# Nanobody design against a Luteimonas AlpA family protein

This site on an AlpA family phage regulatory protein from Luteimonas posed a mixed chemical problem. Tryptophans and aliphatic side chains lay among charged residues and loop backbone, so a nanobody had to cover nonpolar surface while accommodating polar groups. All structures and binding effects here were computed, and none was measured.

Target sequence: MFHRDLPIEGKIRFQTIKRVTGTESRSTIWRWEQAGKFPKSTRITPRMTVWDAAEVREWLADPVGWAKNGASTEVL

Starting nanobody: DVQLVESGGGLVHPGGSLRLSCAASGRTDSIFAMGWFRQAPGKDREFVAAIILLSDKTYYADSVQGRFTISRDNDKNSVYLQMNSLKPEDTAVYYCAAVRSAAFGLRPEDYDYWGRGTQVTVSS

Computed backbone of the complex, before any changes:
Amino acid sequence: MFHRDLPIEGKIRFQTIKRVTGTESRSTIWRWEQAGKFPKSTRITPRMTVWDAAEVREWLADPVGWAKNGASTEVL
Amino acid sequence: DVQLVESGGGLVHPGGSLRLSCAASGRTDSIFAMGWFRQAPGKDREFVAAIILLSDKTYYADSVQGRFTISRDNDKNSVYLQMNSLKPEDTAVYYCAAVRSAAFGLRPEDYDYWGRGTQVTVSS
Repeated sequence: MFHRDLPIEGKIRFQTIKRVTGTESRSTIWRWEQAGKFPKSTRITPRMTVWDAAEVREWLADPVGWAKNGASTEVL
Repeated sequence: DVQLVESGGGLVHPGGSLRLSCAASGRTDSIFAMGWFRQAPGKDREFVAAIILLSDKTYYADSVQGRFTISRDNDKNSVYLQMNSLKPEDTAVYYCAAVRSAAFGLRPEDYDYWGRGTQVTVSS
């Protein structure tokens, strides 16, 4: 088994996302983002997309429980 | 391209303990998560436990929470299931499973690779 560290803070690019998620496909990551199953990326330029390293680490801490849409639920 | 081999099954009295091992070989650097499932005669394969290899986050079925512990050994490409306080209803074939993609879940169809299984029997 392998273990890879992520930066504590800052922005990471798709190459790192591939290592973390085990997927080769940007379209797969995009679909997870749209479904709320993975942290949303930010497009810095038309050709550069990044993810926040801290947010990806939070997702890794509980991928099953990841839910960015929980705030839209009216029950507290 | 990923092979999984379980070991450690056997016959044990109720209240006893067993430790299952799963050795992974092949392209293990691409594995996102590993887990244990079990199948009793006449039943569907059910989730037991899983671990996310990068974060060590663990998940357990309610029926085993507090009795079973999943862990891993980084150097040996292995995952373990420590099963304590075993009950007759824990009797099943236990399967190791692995998934390469973070489309990870807790259902059997969410896993790409499977071992052959190891029998655990809890009986007086």

Numbering is sequential along each chain, with no antibody scheme applied. Replacements always refer to the binder.

Initially, the binder's CDR1 and CDR2 covered target W59 through V64, while CDR3 reached target T21, W32, W59 and V64. This design was the first lead.

## 1. S55A+F104K+L106W

S55A+F104K+L106W ranked lower than the starting design. In CDR2, S55 had hydrogen-bonded to the backbone of target L60, while F104 and L106 in CDR3 had rested against target V64. The variant removed a hydroxyl and put charge and bulk at a nonpolar contact. It gave no reliable pose, and the effects could not be separated.

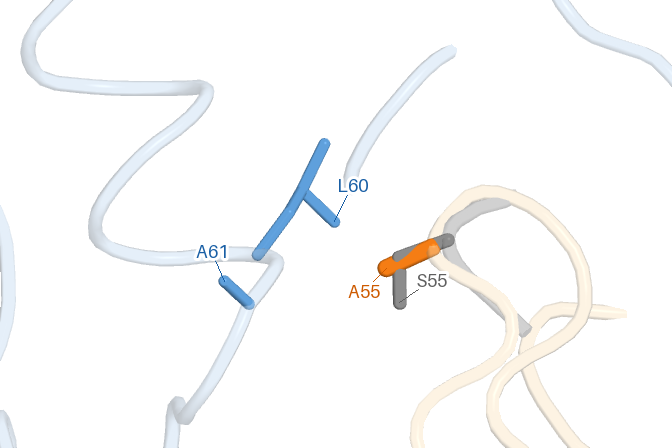
S55A near target L60 and A61, with the old side chain gray, the new one orange and target residues blue. These views use one predicted model apiece and draw its polar contacts as dashes; the text goes by what most predictions agree on, which may be fewer bonds.

## 2. S101L+A102E+L106I

S101L+A102E+L106I, all in CDR3, was predicted to impair binding. S101 had only grazed the target and L106 had touched target V64, whereas A102 had nestled against target T21, W32 and W59, sharing a backbone hydrogen bond with T21. A carboxylate may have suited that niche poorly, but no replacement was isolated and the pose was uncertain.

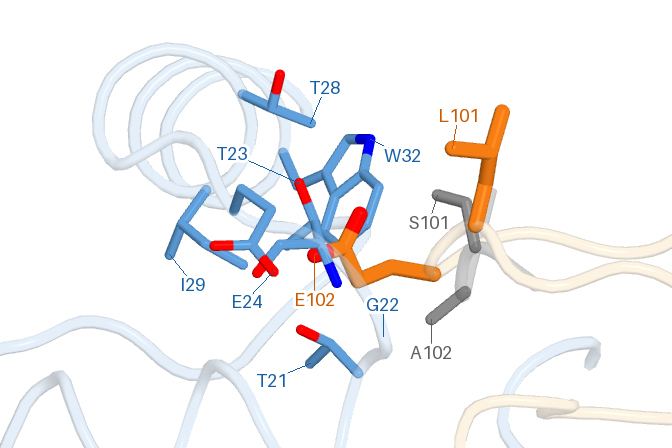
A102E and S101L, overlaid on the earlier pose, near target T21, G22 and W32.

## 3. F104Y

F104Y left the ranking essentially unchanged and was not kept. The phenylalanine had contacted target V64. Tyrosine retained the ring, but without a dependable pose its hydroxyl could not be assigned a role.

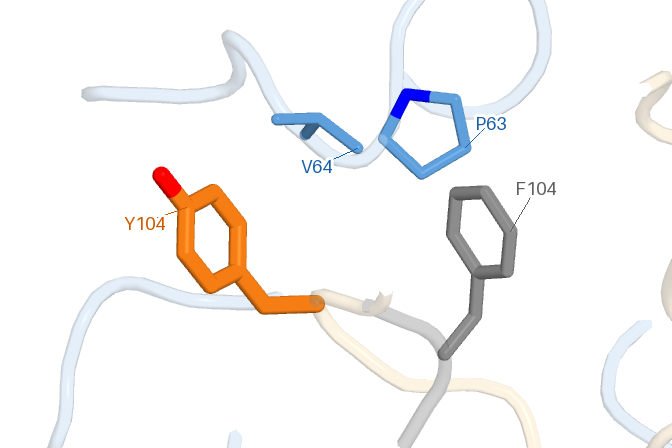
F104Y, overlaid on the earlier pose, beside target P63 and V64.

## 4. A102H

A102H was computed to be unfavorable, and its placement was unresolved. Alanine's methyl group had fitted among target T21, W32 and W59. An imidazole probably crowded that space and may have disturbed the backbone hydrogen bond.

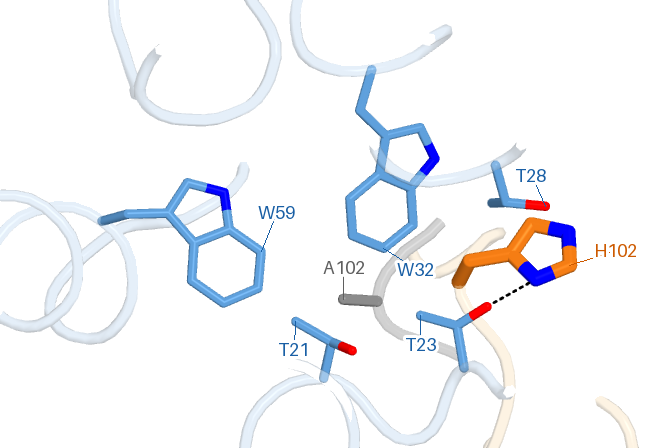
A102H among target T21, W32 and W59.

## 5. Y59F

Y59F in CDR2 ranked lower. The tyrosine had lain against target D62 and V64, hydrogen-bonding to the aspartate and to the valine's backbone. No firm pose emerged, but since only the hydroxyl was removed, those polar interactions likely mattered.

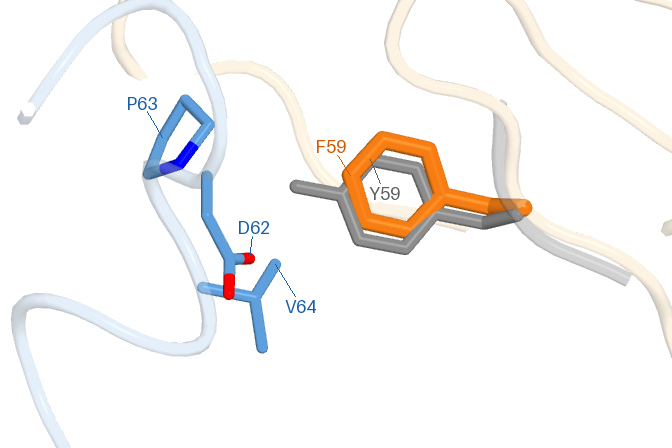
Y59F beside target D62, P63 and V64.

## 6. S101I

S101I was computed to be about neutral and was set aside. Serine had brushed target T21, G22 and W32, while isoleucine settled against G22. The pose shifted, bringing CDR2 onto target M1 and A61 but separating the binder from H3 and V20 and taking binder F32 off target W59. These gains and losses may have canceled.

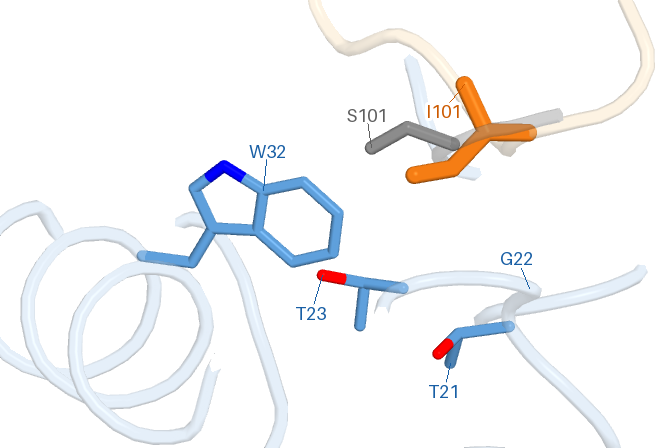
S101I near target T21, G22, T23 and W32.

## 7. S55G

With S55G, binding was predicted to be impaired, and no trustworthy pose remained. Serine had touched target L60 and hydrogen-bonded to its backbone. Glycine lacks that hydroxyl and adds flexibility, either of which could have loosened CDR2.

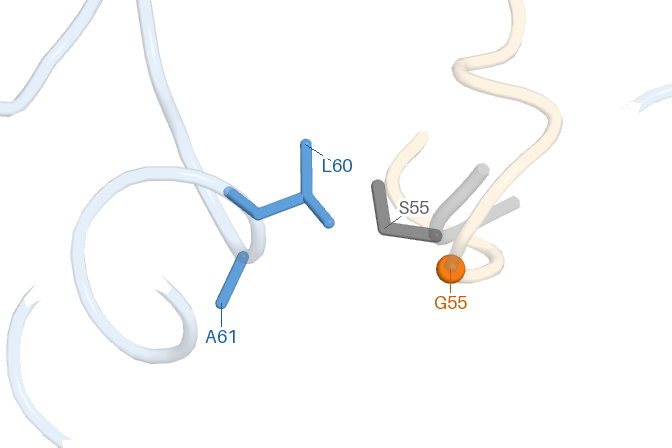
S55G next to target L60 and A61.

## 8. A103H

A103H in CDR3 ranked higher and became the current lead. Alanine had touched target W32, yet histidine held no persistent target contact at this stage. Binder L53 newly reached target F2. The histidine's own contacts did not explain the gain.

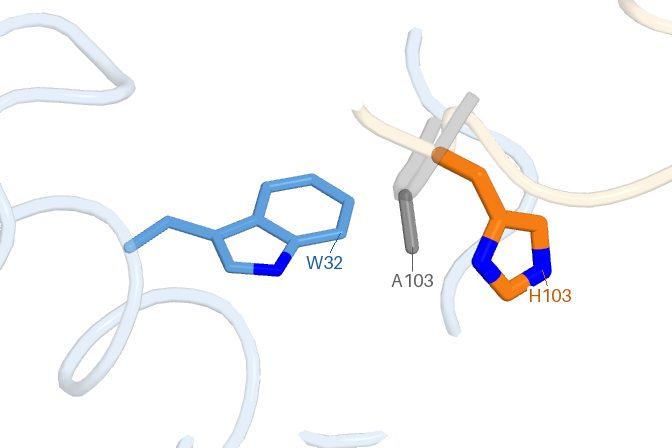
A103H near target W32.

## 9. L53I

L53I in CDR2 made no appreciable difference to the ranking and was dropped. Isoleucine lost leucine's contact with target F2, suggesting that this contact contributed little.

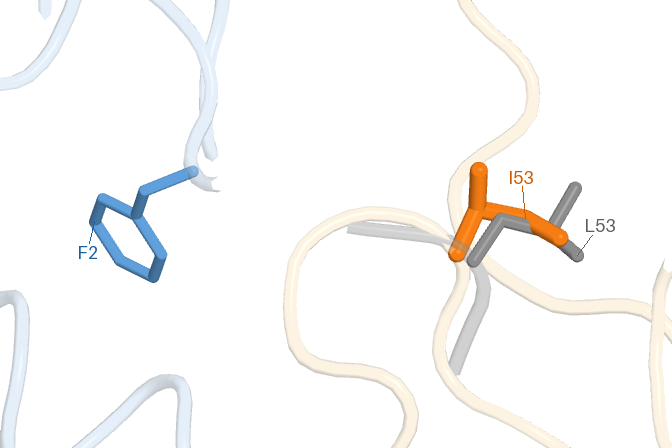
L53I near target F2.

## 10. T28R

T28R in CDR1 ranked level with the current lead, which stayed. Threonine had skimmed target F2, and arginine found no stable partner. In a shifted pose, binder Y59 gained packing on target D62 and binder F104 on target V64, while binder L53 left target F2.

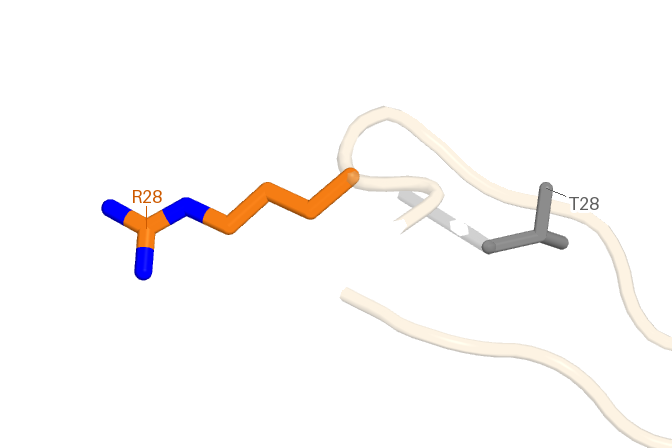
T28R, with the old binder overlaid on the new pose and no target residue close enough to draw.

## 11. F104Y

F104Y, now on the A103H background, was predicted to improve binding and was carried forward. In this lead, phenylalanine had contacted target W32, K37 and W59. Tyrosine kept the first two and exchanged W59 for P63 and A67.

Binder S55 moved its hydrogen bond from the backbone of target L60 to that of A61, and binder S101 gained one to target G22. Binder F32 and L54 lost target W59 and V20, respectively. The contrast with variant 3 suggested that tyrosine's value depended on how the surrounding loop sat.

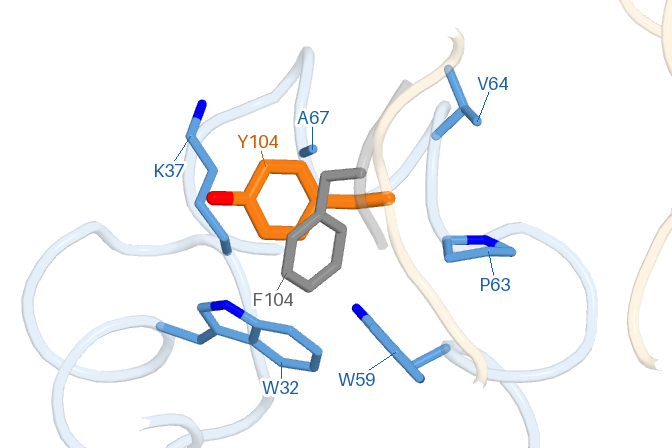
F104Y among target W32, K37, W59, P63, V64 and A67.

## 12. S101R

S101R was computed to be favorable and joined the current lead. Serine's hydrogen bond to the backbone of target G22 gave way to arginine packing against that residue. Isoleucine had also packed there without benefit in an earlier background, so packing alone did not account for the result.

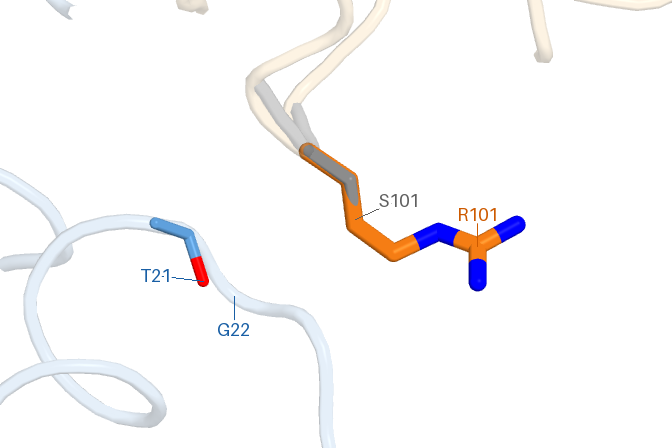
S101R beside target T21 and G22.

## 13. V99Q+G105L+Y111F

V99Q+G105L+Y111F ranked higher, and all three were retained. None of these CDR3 positions contacted the target consistently, before or after, but binder F32 gained a contact with target R4. An indirect effect on loop shape was plausible, though no single replacement could be credited.

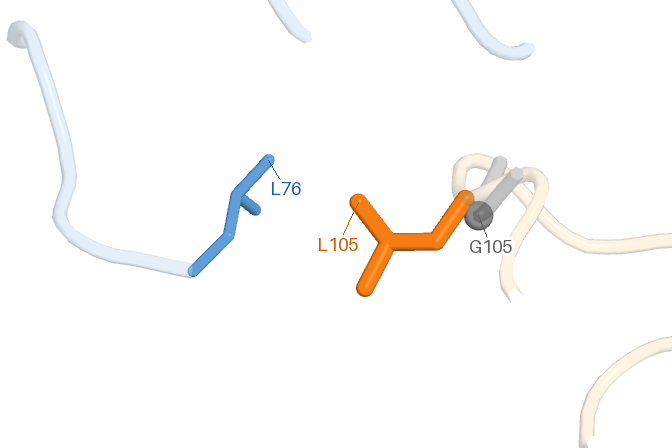
G105L near target L76.

## 14. K57R+R101Q+Y104N

K57R+R101Q+Y104N ranked far lower and could not be placed with confidence. K57 in CDR2 had touched target D62, R101 had touched target G22, and Y104 had spanned target W32, K37, P63 and A67. Losing that broad ring was a plausible cause, although the other replacements may have contributed.

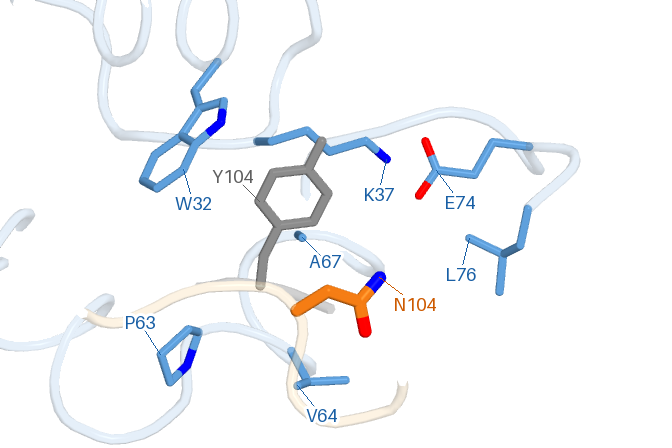
Y104N, overlaid on the earlier pose, near target W32, K37, P63 and A67.

## 15. H103D

H103D was predicted to impair binding. Histidine by now lay against target W32, and aspartate did too. Elsewhere, binder F32 traded target R4 for F2, and binder R100 lost its backbone hydrogen bond to R4. A carboxylate was probably a poorer neighbor for the indole than an imidazole.

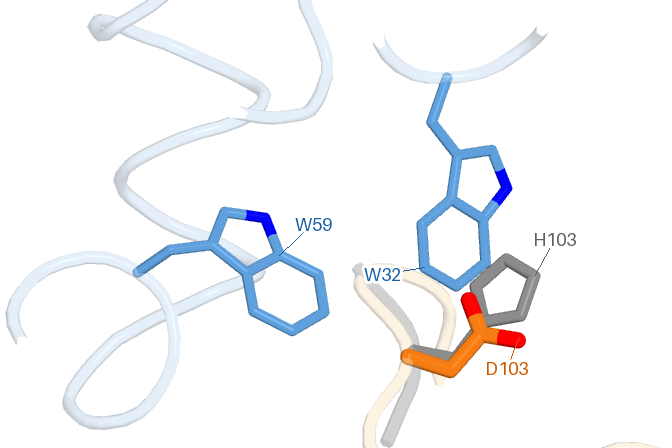
H103D near target W32 and W59.

## 16. R27Y+Y59Q+R101Y

R27Y+Y59Q+R101Y was computed to be strongly unfavorable, with no credible pose. R27 in CDR1 had made no lasting contact, Y59 had engaged target D62 and V64, and R101 had lain on target G22. Variant 5 made the loss of Y59 a likely contributor, but it was not isolated here.

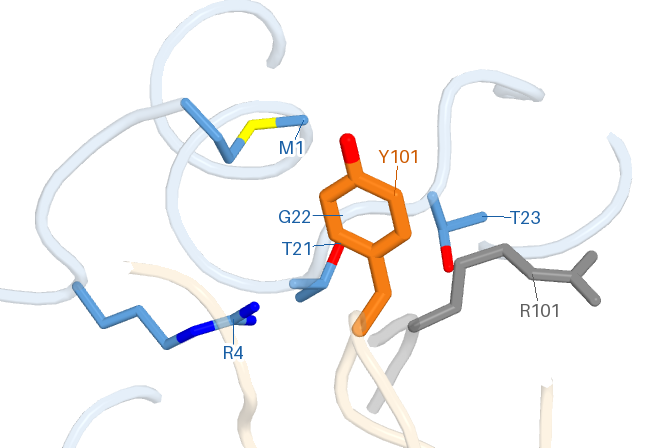
R101Y, overlaid on the earlier pose, near target R4, T21 and G22.

## 17. Y104L

Y104L ranked far below the current lead. Leucine kept target W32 and K37 but touched W59 instead of P63 and A67. Binder H103 also came off target W32, and binder F32 off target R4. The shorter, nonaromatic side chain apparently could not bridge the site, so hydrophobicity alone seemed insufficient.

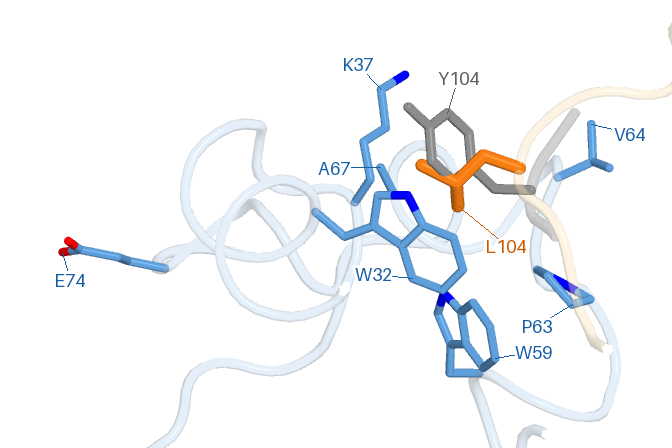
Y104L among target W32, K37, W59, P63 and A67.

## Final design and what the target favored

The best design was variant 13, carrying V99Q+S101R+A103H+F104Y+G105L+Y111F. It ranked far higher than the start, and its interface was predicted with confidence.

Final nanobody: DVQLVESGGGLVHPGGSLRLSCAASGRTDSIFAMGWFRQAPGKDREFVAAIILLSDKTYYADSVQGRFTISRDNDKNSVYLQMNSLKPEDTAVYYCAAQRRAHYLLRPEDFDYWGRGTQVTVSS

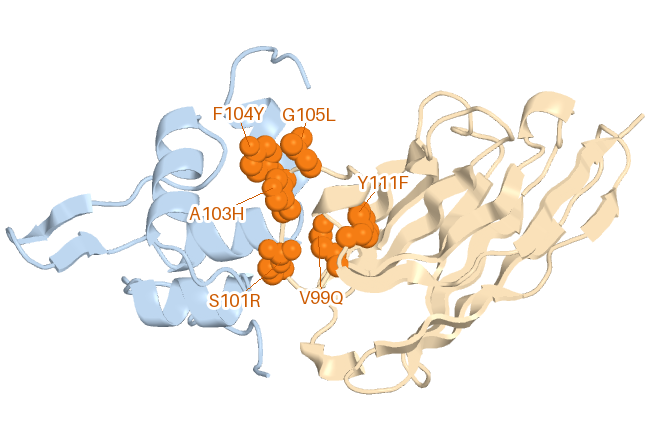
The whole final complex, with the target pale blue, the binder pale orange and side chains that differ from the start as orange spheres.

In CDR3, the predictions favored a small residue at binder position 102, close to target T21 and W59, with histidine at 103 against target W32. Once that histidine was present, they favored tyrosine at 104, reaching from target W32 and K37 to P63 and A67. Arginine was preferred at 101, beside target G22, for reasons that remained unclear.

In CDR2, they favored hydroxyl groups: serine at 55 for the target backbone at L60 or A61, and tyrosine at 59 for target D62. Binder F32, I52, L54 and L106 supplied nonpolar cover for target L60, P63 and V64, while the backbones of binder S30 and R100 held target R4. Those roles rested on modelled contacts rather than isolated replacements.

The predictions argued against bulk at binder position 102, negative charge at 103, loss of the aromatic ring at 104, and removal of either CDR2 hydroxyl.